# Editing an antibody Fv against a bacterial Lrp/AsnC ligand binding domain-containing protein

Target sequence: MSVKAFILIDTSPGKAKEVAQKLRQVQGVSAAHTVTGPHDIIAVAEATDVSALGELVVQKIQSIMGVSRSLTSIVAD

Starting heavy and light chains, each numbered sequentially: VH: QVQLVQSGAEVKKPGASVKVSCKAFGYTFTSYHMHWVRQAPGQGLEWVGWIFPSSGRANYAQKFQGRVTMTRDTSISTAYMELSRLRSDDTAVYYCARTGSKYSPLDIWGQGTMVTVSS VL: DIQMTQSPSSVSASVGDRVTIACRASESVNNLLNWYQQRPGKAPQLLIYAASRLESGVPSRFSGSGSGTDFTLTINSLQPEDFATYYCQQDLLVPYTFGGGTKLEIK

Predicted structure:
């Protein structure tokens, strides 16, 4: 059993495309797209449980140069 | 206690395929990504790919794309790596290794499986 | 791909010496850098993770430091059992990549 989440990401100016490409190379991230609206990227992440998902965000996603903020929305359905 | 046990050595001819198994003991197999890393004789370590046993989703290094398939059987806690169209430079020890869920080092390694490709 | 450059490729030292091994990443990996020890004929074993965290059971004479692109493994007071090859490895982005290795020979 696993958990899935949307990760809403703000990047440094001009970095959205580069960051999206790197996010797709993170273990546990199955998709990442540059988007319109209040955030720069929406990524799809999958992990074993909520604790593992939190570590993916803190240790990997937030370590990518150009990521300034992230918001995790866990899939409820 | 926690360990990974791999299938035995294989000798193959060029053009053949090999399927290496890796059985997990002492932990929840579906909770951790499983990686495959190889080492040619006298050489360094080279990442081949990973599989997430829960979903079966896999990711392969570009040089192996199209020749490698990683699968698993969750009922027996076993991961598999199959490499096809073998050539002599595929001769190596193939390791399975687990990553943790918090930090992602390769914290538990199998004993390795020697695959020799010779005519 | 993130390239990992390790130096020196080999080192010869005496028991009791302090040895340092360097690892450089082609782009920042933050602290997502691991060190492995591989004794001849054996699988690699995790030594240090997250740049500086000692794996359980690893002697305290081993330490790791660095962040970003530049990392160091230090062995204080070298022992005969430390004869091995050491590899750094980044786990930020797949493909996971390893340094070329440093072979430590006890003089």
């Amino acid at each position: 059993m696993s958990v899935k989440a949307f990760i809403l990401i703000d990047t440094s100016p001009g970095k959205a495309k580069e960051v999206a490409q790197k996010l797709r190379q993170v273990q546990g991230v199955s998709a990442a797209h540059t988007v319109t609206g209040p955030h720069d990227i929406i990524a799809v992440a999958e992990a074993t449980d909520v604790s593992a998902l939190g570590e993916l965000v803190v240790q990997k996603i937030q370590s990518i140069m150009g990521v300034s903020r992230s918001l995790t929305s866990i899939v409820a359905d | 206690q926690v360990q990974l046990v791999q299938s035995g050595a294989e000798v193959k001819k060029p053009g053949a395929s090999v399927k290496v198994s890796c059985k997990a003991f002492g932990y929840t197999f579906t909770s951790y990504h499983m990686h495959w890393v190889r080492q040619a004789p006298g050489q360094g370590l080279e990442w081949v790919g990973w599989i997430f046993p829960s979903s079966g989703r896999a990711n392969y290094a570009q040089k192996f794309q199209g020749r490698v398939t990683m699968t698993r059987d969750t009922s027996i806690s076993t991961a598999y790596m199959e490499l096809s169209r073998l050539r002599s430079d595929d001769t190596a020890v193939y390791y399975c290794a687990r990553t943790g869920s918090k930090y992602s080092p390769l914290d538990i390694w199998g004993q390795g499986t020697m695959v020799t490709v010779s005519s | 791909d993130i390239q990992m450059t390790q130096s020196p490729s080999s080192v010869s030292a005496s028991v009791g010496d302090r040895v340092t091994i360097a690892c450089r990443a082609s782009e920042s990996v933050n602290n997502l850098l691991n060190w492995y020890q591989q004794r001849p004929g054996k699988a690699p074993q995790l030594l240090i993770y997250a740049a500086s965290r000692l794996e359980s059971g690893v002697p305290s004479r081993f330490s790791g430091s660095g962040s970003g692109t530049d990392f160091t493994l230090t062995i204080n007071s070298l022992q005969p059992e430390d004869f091995a090859t050491y590899y750094c490895q980044q786990d930020l982005l797949v493909p996971y990549t390893f340094g070329g290795g440093t072979k430590l020979e006890i003089k």

All structures and binding effects described here were computed, not measured.

## Heavy H35Q; light L32H, D91W, L92Q

In the starting template, heavy His35 hydrogen-bonded to target Gln27, while light Leu32, Asp91 and Leu92 all contacted target Lys60. Replacing all four sharply reduced predicted binding. The mutant could not be placed reliably, leaving the cause unclear.

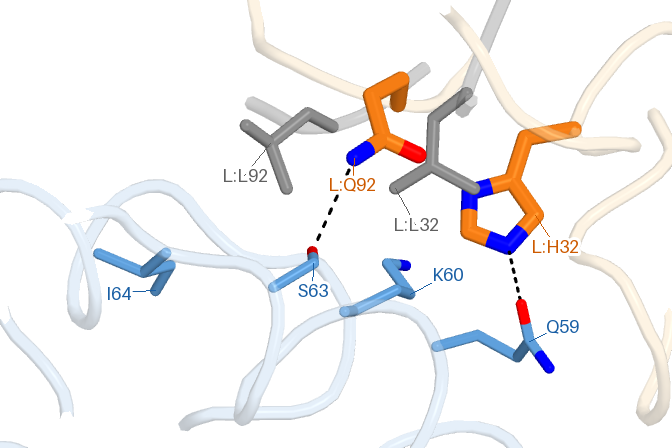
Light L92Q and L32H near target Gln59 and Lys60, with old side chains gray, new ones orange and target residues blue. Only one of the repeated predictions is pictured each time, with dashes for its possible hydrogen bonds; the text goes by what most predictions agree on, which may be fewer bonds.

## Heavy H35F; light N30M

Hydrophobic residues replaced heavy His35 and light Asn30, hydrogen-bond partners of target Gln27 and Ser63, respectively. The calculation strongly disfavored the pair. No dependable pose emerged, possibly because neither new side chain could supply those bonds.

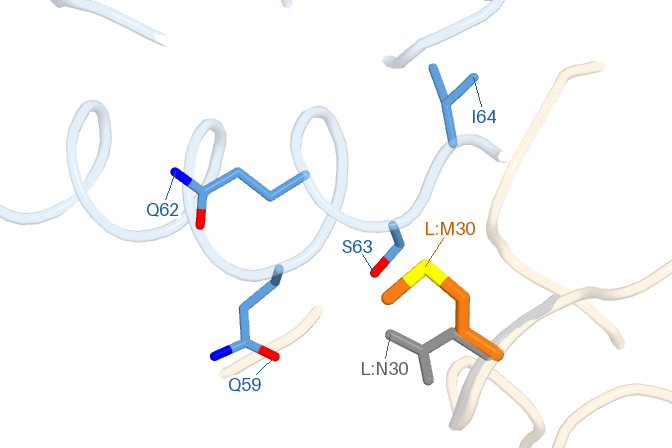
Light N30M, overlaid on the template's pose, near target Ser63.

## Heavy S101G; light L92D, Y96L

Heavy Ser101 grazed target Ala52 and Glu55, while light Leu92 packed against target Lys60 and light Tyr96 hydrogen-bonded to it. These edits were predicted to be very harmful. The binding mode became uncertain; losing the tyrosine hydroxyl may have contributed.

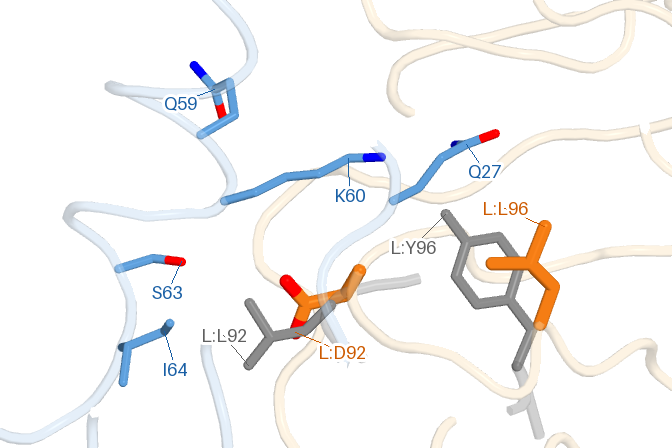
Light L92D and Y96L near target Gln27 and Lys60.

## Heavy S55K; light D91W

Heavy Ser55 scarcely reached target Glu46, and the backbone of light Asp91 hydrogen-bonded to target Lys60. With both replaced, the modelled interaction got weaker. Heavy Lys55 formed a salt bridge with target Glu46 and light Trp91 kept the backbone bond, but heavy Ser31 and Ser104 lost their bonds to target Thr48 and Lys60. Those losses perhaps outweighed the gains.

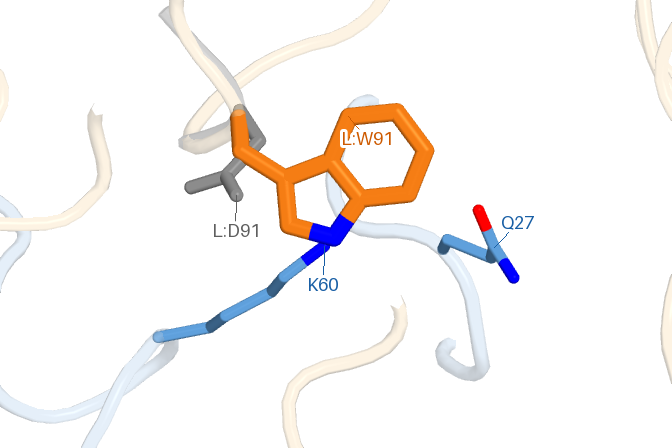
Light D91W near target Gln27 and Lys60.

## Heavy S104Q; light D91W, L93K

Heavy Ser104 and light Asp91 bonded to target Lys60, and light Leu93 rested against target Lys22 and Gln25. Predicted binding fell steeply in this mutant. Its placement was unreliable, but a new lysine near target Lys22 could have been repelled.

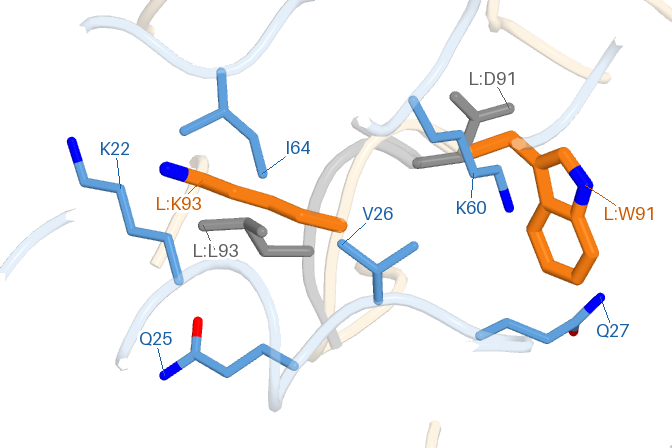
Light L93K and D91W near target Lys22, Gln25 and Lys60.

## Heavy H35W, S101E; light L92F

Larger residues replaced heavy His35, bonded to target Gln27, heavy Ser101, near target Glu55, and light Leu92, against target Lys60. The modelled interface deteriorated badly. No convincing complex formed, with crowding and charge repulsion both plausible causes.

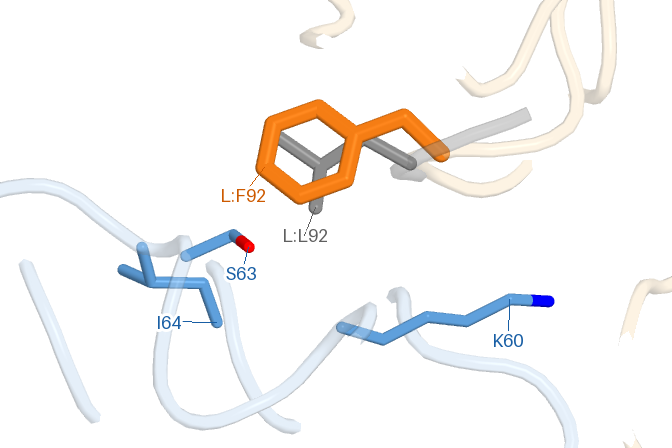
Light L92F near target Lys60, Ser63 and Ile64.

## Heavy Y103T; light S28A, N31D, Y96L

Heavy Tyr103 lay against target Gln59 and light Tyr96 bonded to target Lys60, whereas light Ser28 and Asn31 made little or no contact. The mutant was heavily disfavored by the calculation. Its geometry was unresolved, though removing two contacting tyrosines seemed the likelier cost.

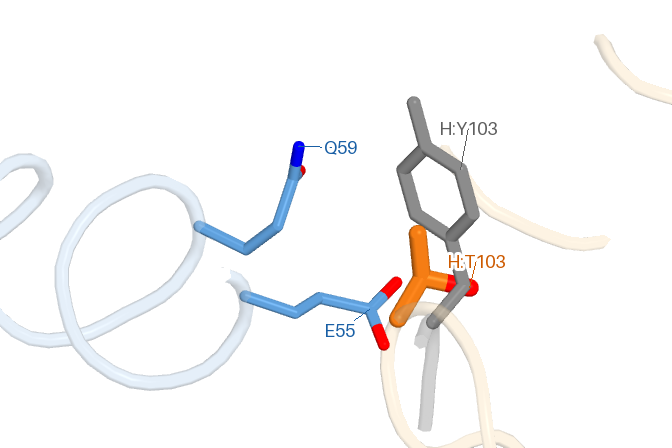
Heavy Y103T near target Glu55 and Gln59.

## Heavy H33W; light V94Y

Heavy His33 touched target Gln27, and light Val94 held target Gln25 through packing and a backbone-to-backbone hydrogen bond. Predicted binding improved, and both edits entered the template.

Heavy Trp33 spread across target Gln27, Gly28, Glu46 and Ala47. Light Tyr94 kept the backbone bond, covered target Gln25 through Gln27 and bonded to the latter's backbone. Broader coverage of this loop may have helped here, though neither edit was tested alone.

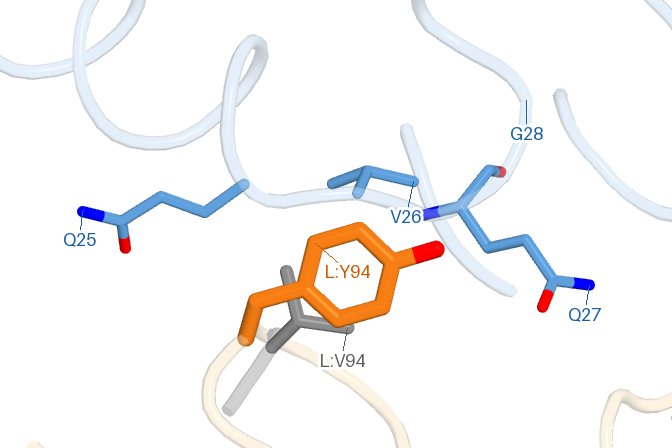
Light V94Y near target Gln25, Val26 and Gln27.

## Heavy W33Y; light L93E

Heavy Trp33 covered the patch around target Gln27, while light Leu93 leaned on target Lys22 and Gln25. Changing both made the modelled interaction much weaker. There was no trustworthy pose to show whether the glutamate could pair with target Lys22, or which edit was responsible.

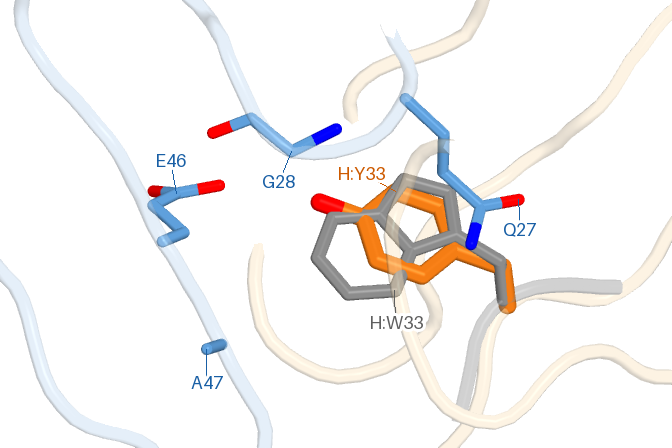
Heavy W33Y, overlaid on the template's pose, near target Gln27 and Glu46.

## Heavy S101K, S104T; light L32N

Heavy Ser101 brushed target Thr48 and Ala52, heavy Ser104 bonded to target Gln27 and Lys60, and light Leu32 packed against target Gln59 and Lys60. The calculation favored this mutant, which became the template.

Light Asn32 hydrogen-bonded to target Lys60 and the Gln59 backbone. Heavy Thr104 bonded to and packed against that lysine, light Asp91 gained a salt bridge to it, and heavy Lys101 remained peripheral. The richer polar network around the lysine's charged tip probably contributed.

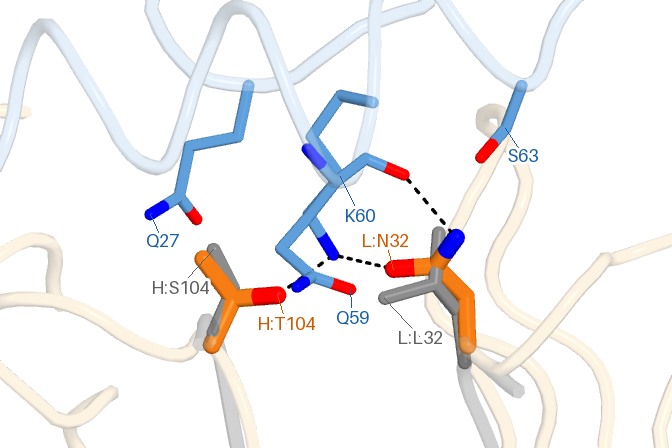
Light L32N and heavy S104T near target Gln59 and Lys60.

## Heavy K102H, T104S; light N32E

Heavy Lys102 contacted target Ser51 and Glu55, while heavy Thr104 and light Asn32 bonded to target Lys60. Together, the edits greatly reduced predicted binding. Light Glu32 made a salt bridge with target Lys60 but lacked the bond to the Gln59 backbone, and heavy His102 lacked the bond to target Ser51. An added charge pair apparently could not compensate.

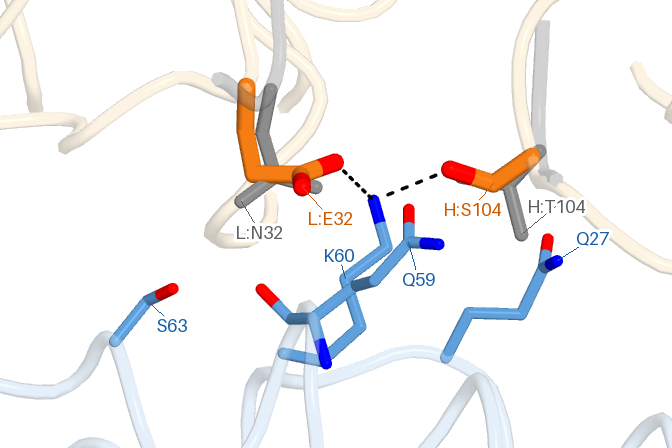
Light N32E and heavy T104S near target Gln59 and Lys60.

## Heavy W33H; light N32E, D91T, L92Y

Heavy Trp33 sat against target Gln27 and Gly28, and light Asn32, Asp91 and Leu92 surrounded target Lys60. Replacing them was predicted to be severely harmful. No clear pose remained, perhaps because three of the lysine's partners changed at once.

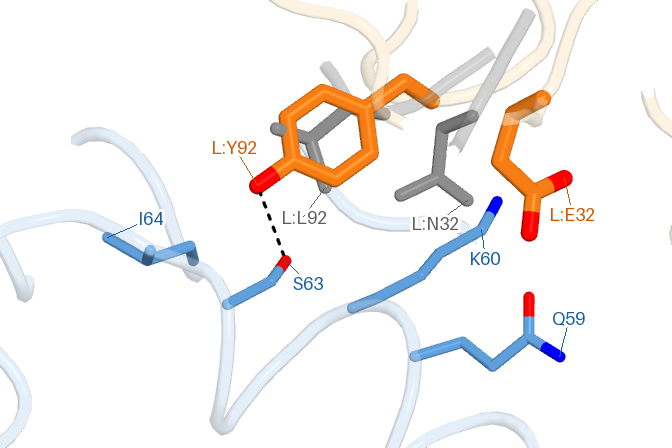
Light L92Y and N32E near target Lys60 and Ser63.

## Heavy W33Y, A58T, K101P; light Y94A

Heavy Trp33 and light Tyr94 covered the target's Gln27 loop, heavy Lys101 skimmed target Asp49, and heavy Ala58 had no steady contact. Predicted binding was essentially unchanged, so the template stayed.

The smaller residues covered less of the loop, but light Ala94 kept the backbone bond to target Gln25, and light Tyr96 gained bonds to the target backbone, possibly compensating. Tolerance of heavy W33Y here cast suspicion on light L93E in the earlier pair.

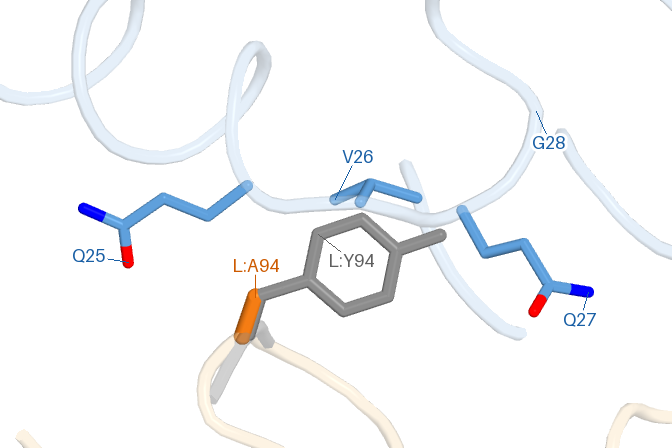
Light Y94A near target Gln25 and Gln27.

## Heavy Y103H; light N32V, L92I, Y94F

Heavy Tyr103 touched target Gln59, light Asn32 and Leu92 engaged target Lys60, and light Tyr94 bonded to the target's Gln27 backbone. The modelled interface deteriorated markedly. Light Val32 and Ile92 hardly reached the target, light Phe94 lacked the hydroxyl bond, and heavy His103 lay against target Glu55 instead. Loosening around target Gln59 and Lys60 was a likely cause.

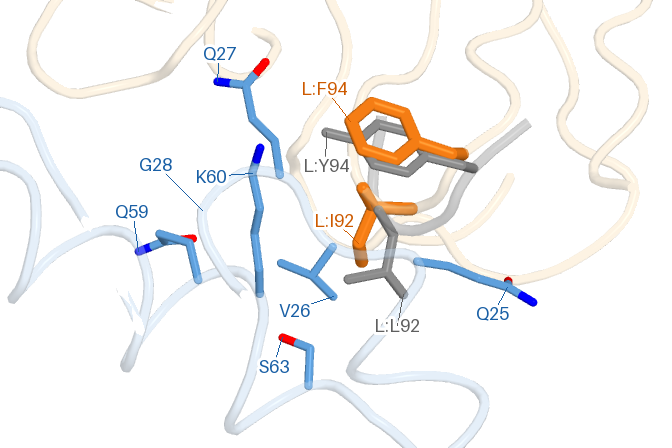
Light Y94F and L92I near target Gln25, Gln27 and Lys60.

## Heavy K102R, T104S; light Y94L

Heavy Lys102 contacted target Ser51 and Glu55, heavy Thr104 held target Lys60, and light Tyr94 spanned target Gln25 through Gln27. The edits were predicted to be harmless but offered no clear gain, and the template was retained. Heavy Arg102 preserved the lysine's contacts, while heavy Ser104 and light Leu94 each kept a hydrogen bond, which probably sufficed.

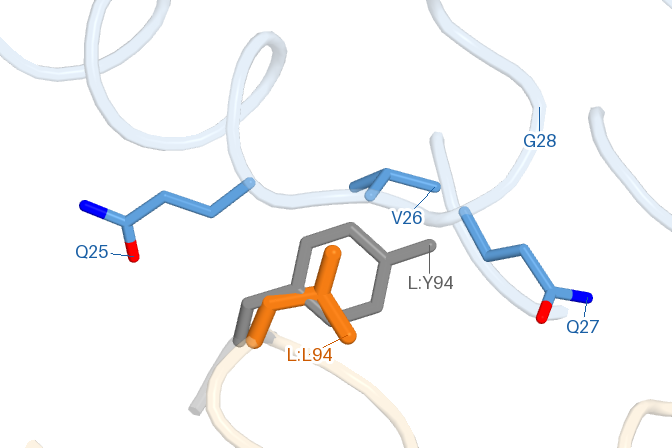
Light Y94L near target Gln25 and Gln27.

## Heavy T99V, K102R, T104S; light Y94L

This mutant repeated those three edits and also replaced heavy Thr99, which hydrogen-bonded to target Gln27. The modelled interaction got stronger, and all four were kept.

Heavy Val99 only grazed target Gln27, but heavy Trp50 now packed there. Heavy Phe52 reached target Ser2 and Thr48, and heavy Arg102 formed a salt bridge with target Glu55, although heavy Ser104 lost its bond. Comparison with the preceding mutant isolated T99V as helpful in this background, perhaps by letting neighboring residues settle differently.

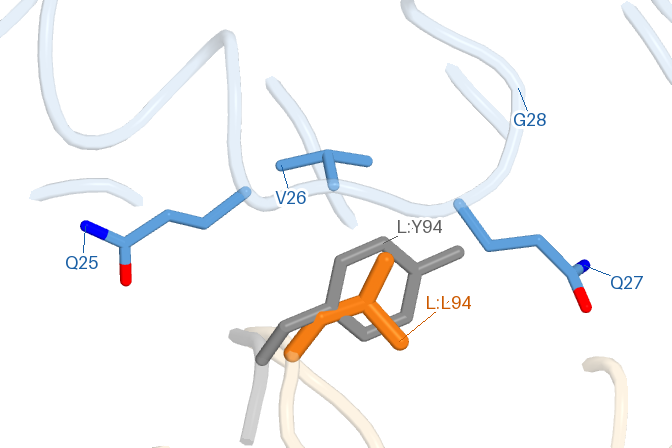
Light Y94L near target Gln25, Val26 and Gln27.

## The resulting design and its interface

The last mutant was the best overall, with predicted binding greatly improved over the start and a confidently modelled interface. It carried heavy H33W, T99V, S101K and K102R, and light L32N and V94L.

Final sequences: VH: QVQLVQSGAEVKKPGASVKVSCKAFGYTFTSYWMHWVRQAPGQGLEWVGWIFPSSGRANYAQKFQGRVTMTRDTSISTAYMELSRLRSDDTAVYYCARVGKRYSPLDIWGQGTMVTVSS VL: DIQMTQSPSSVSASVGDRVTIACRASESVNNNLNWYQQRPGKAPQLLIYAASRLESGVPSRFSGSGSGTDFTLTINSLQPEDFATYYCQQDLLLPYTFGGGTKLEIK

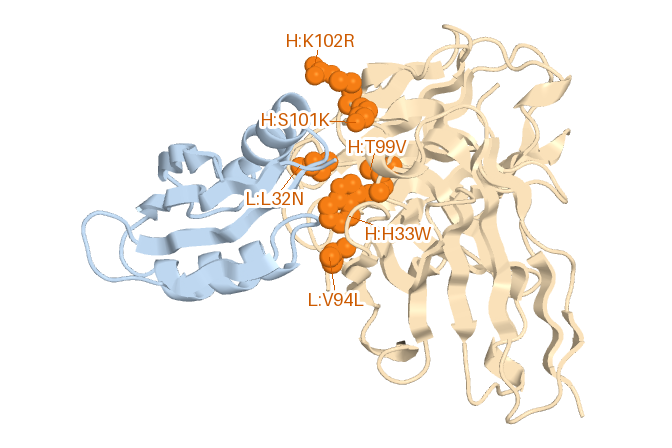
The final complex, with the target pale blue, the binder pale orange and side chains that differ from the start as orange spheres.

The predictions favored surrounding target Lys60 with a neutral amide at light Asn32, an acid at light Asp91 and aliphatic packing from light Leu92. At target Gln27, they favored aromatic heavy Trp33 and Trp50, hydrogen-bonding heavy His35 and a small hydrophobic heavy Val99. Light position 94 bonded to target Gln25 through its backbone and accepted several side chains.

Around these sites, the preferred model paired heavy Arg57, Lys101 and Arg102 with target Glu46, Asp49 and Glu55, and light Glu27 with target Lys22, although a new salt bridge did not guarantee improvement. The calculations argued against replacing heavy His35 or Tyr103, or light Asn32, Asp91, Leu92, Leu93 or Tyr96, with the caution that each was changed only alongside other residues.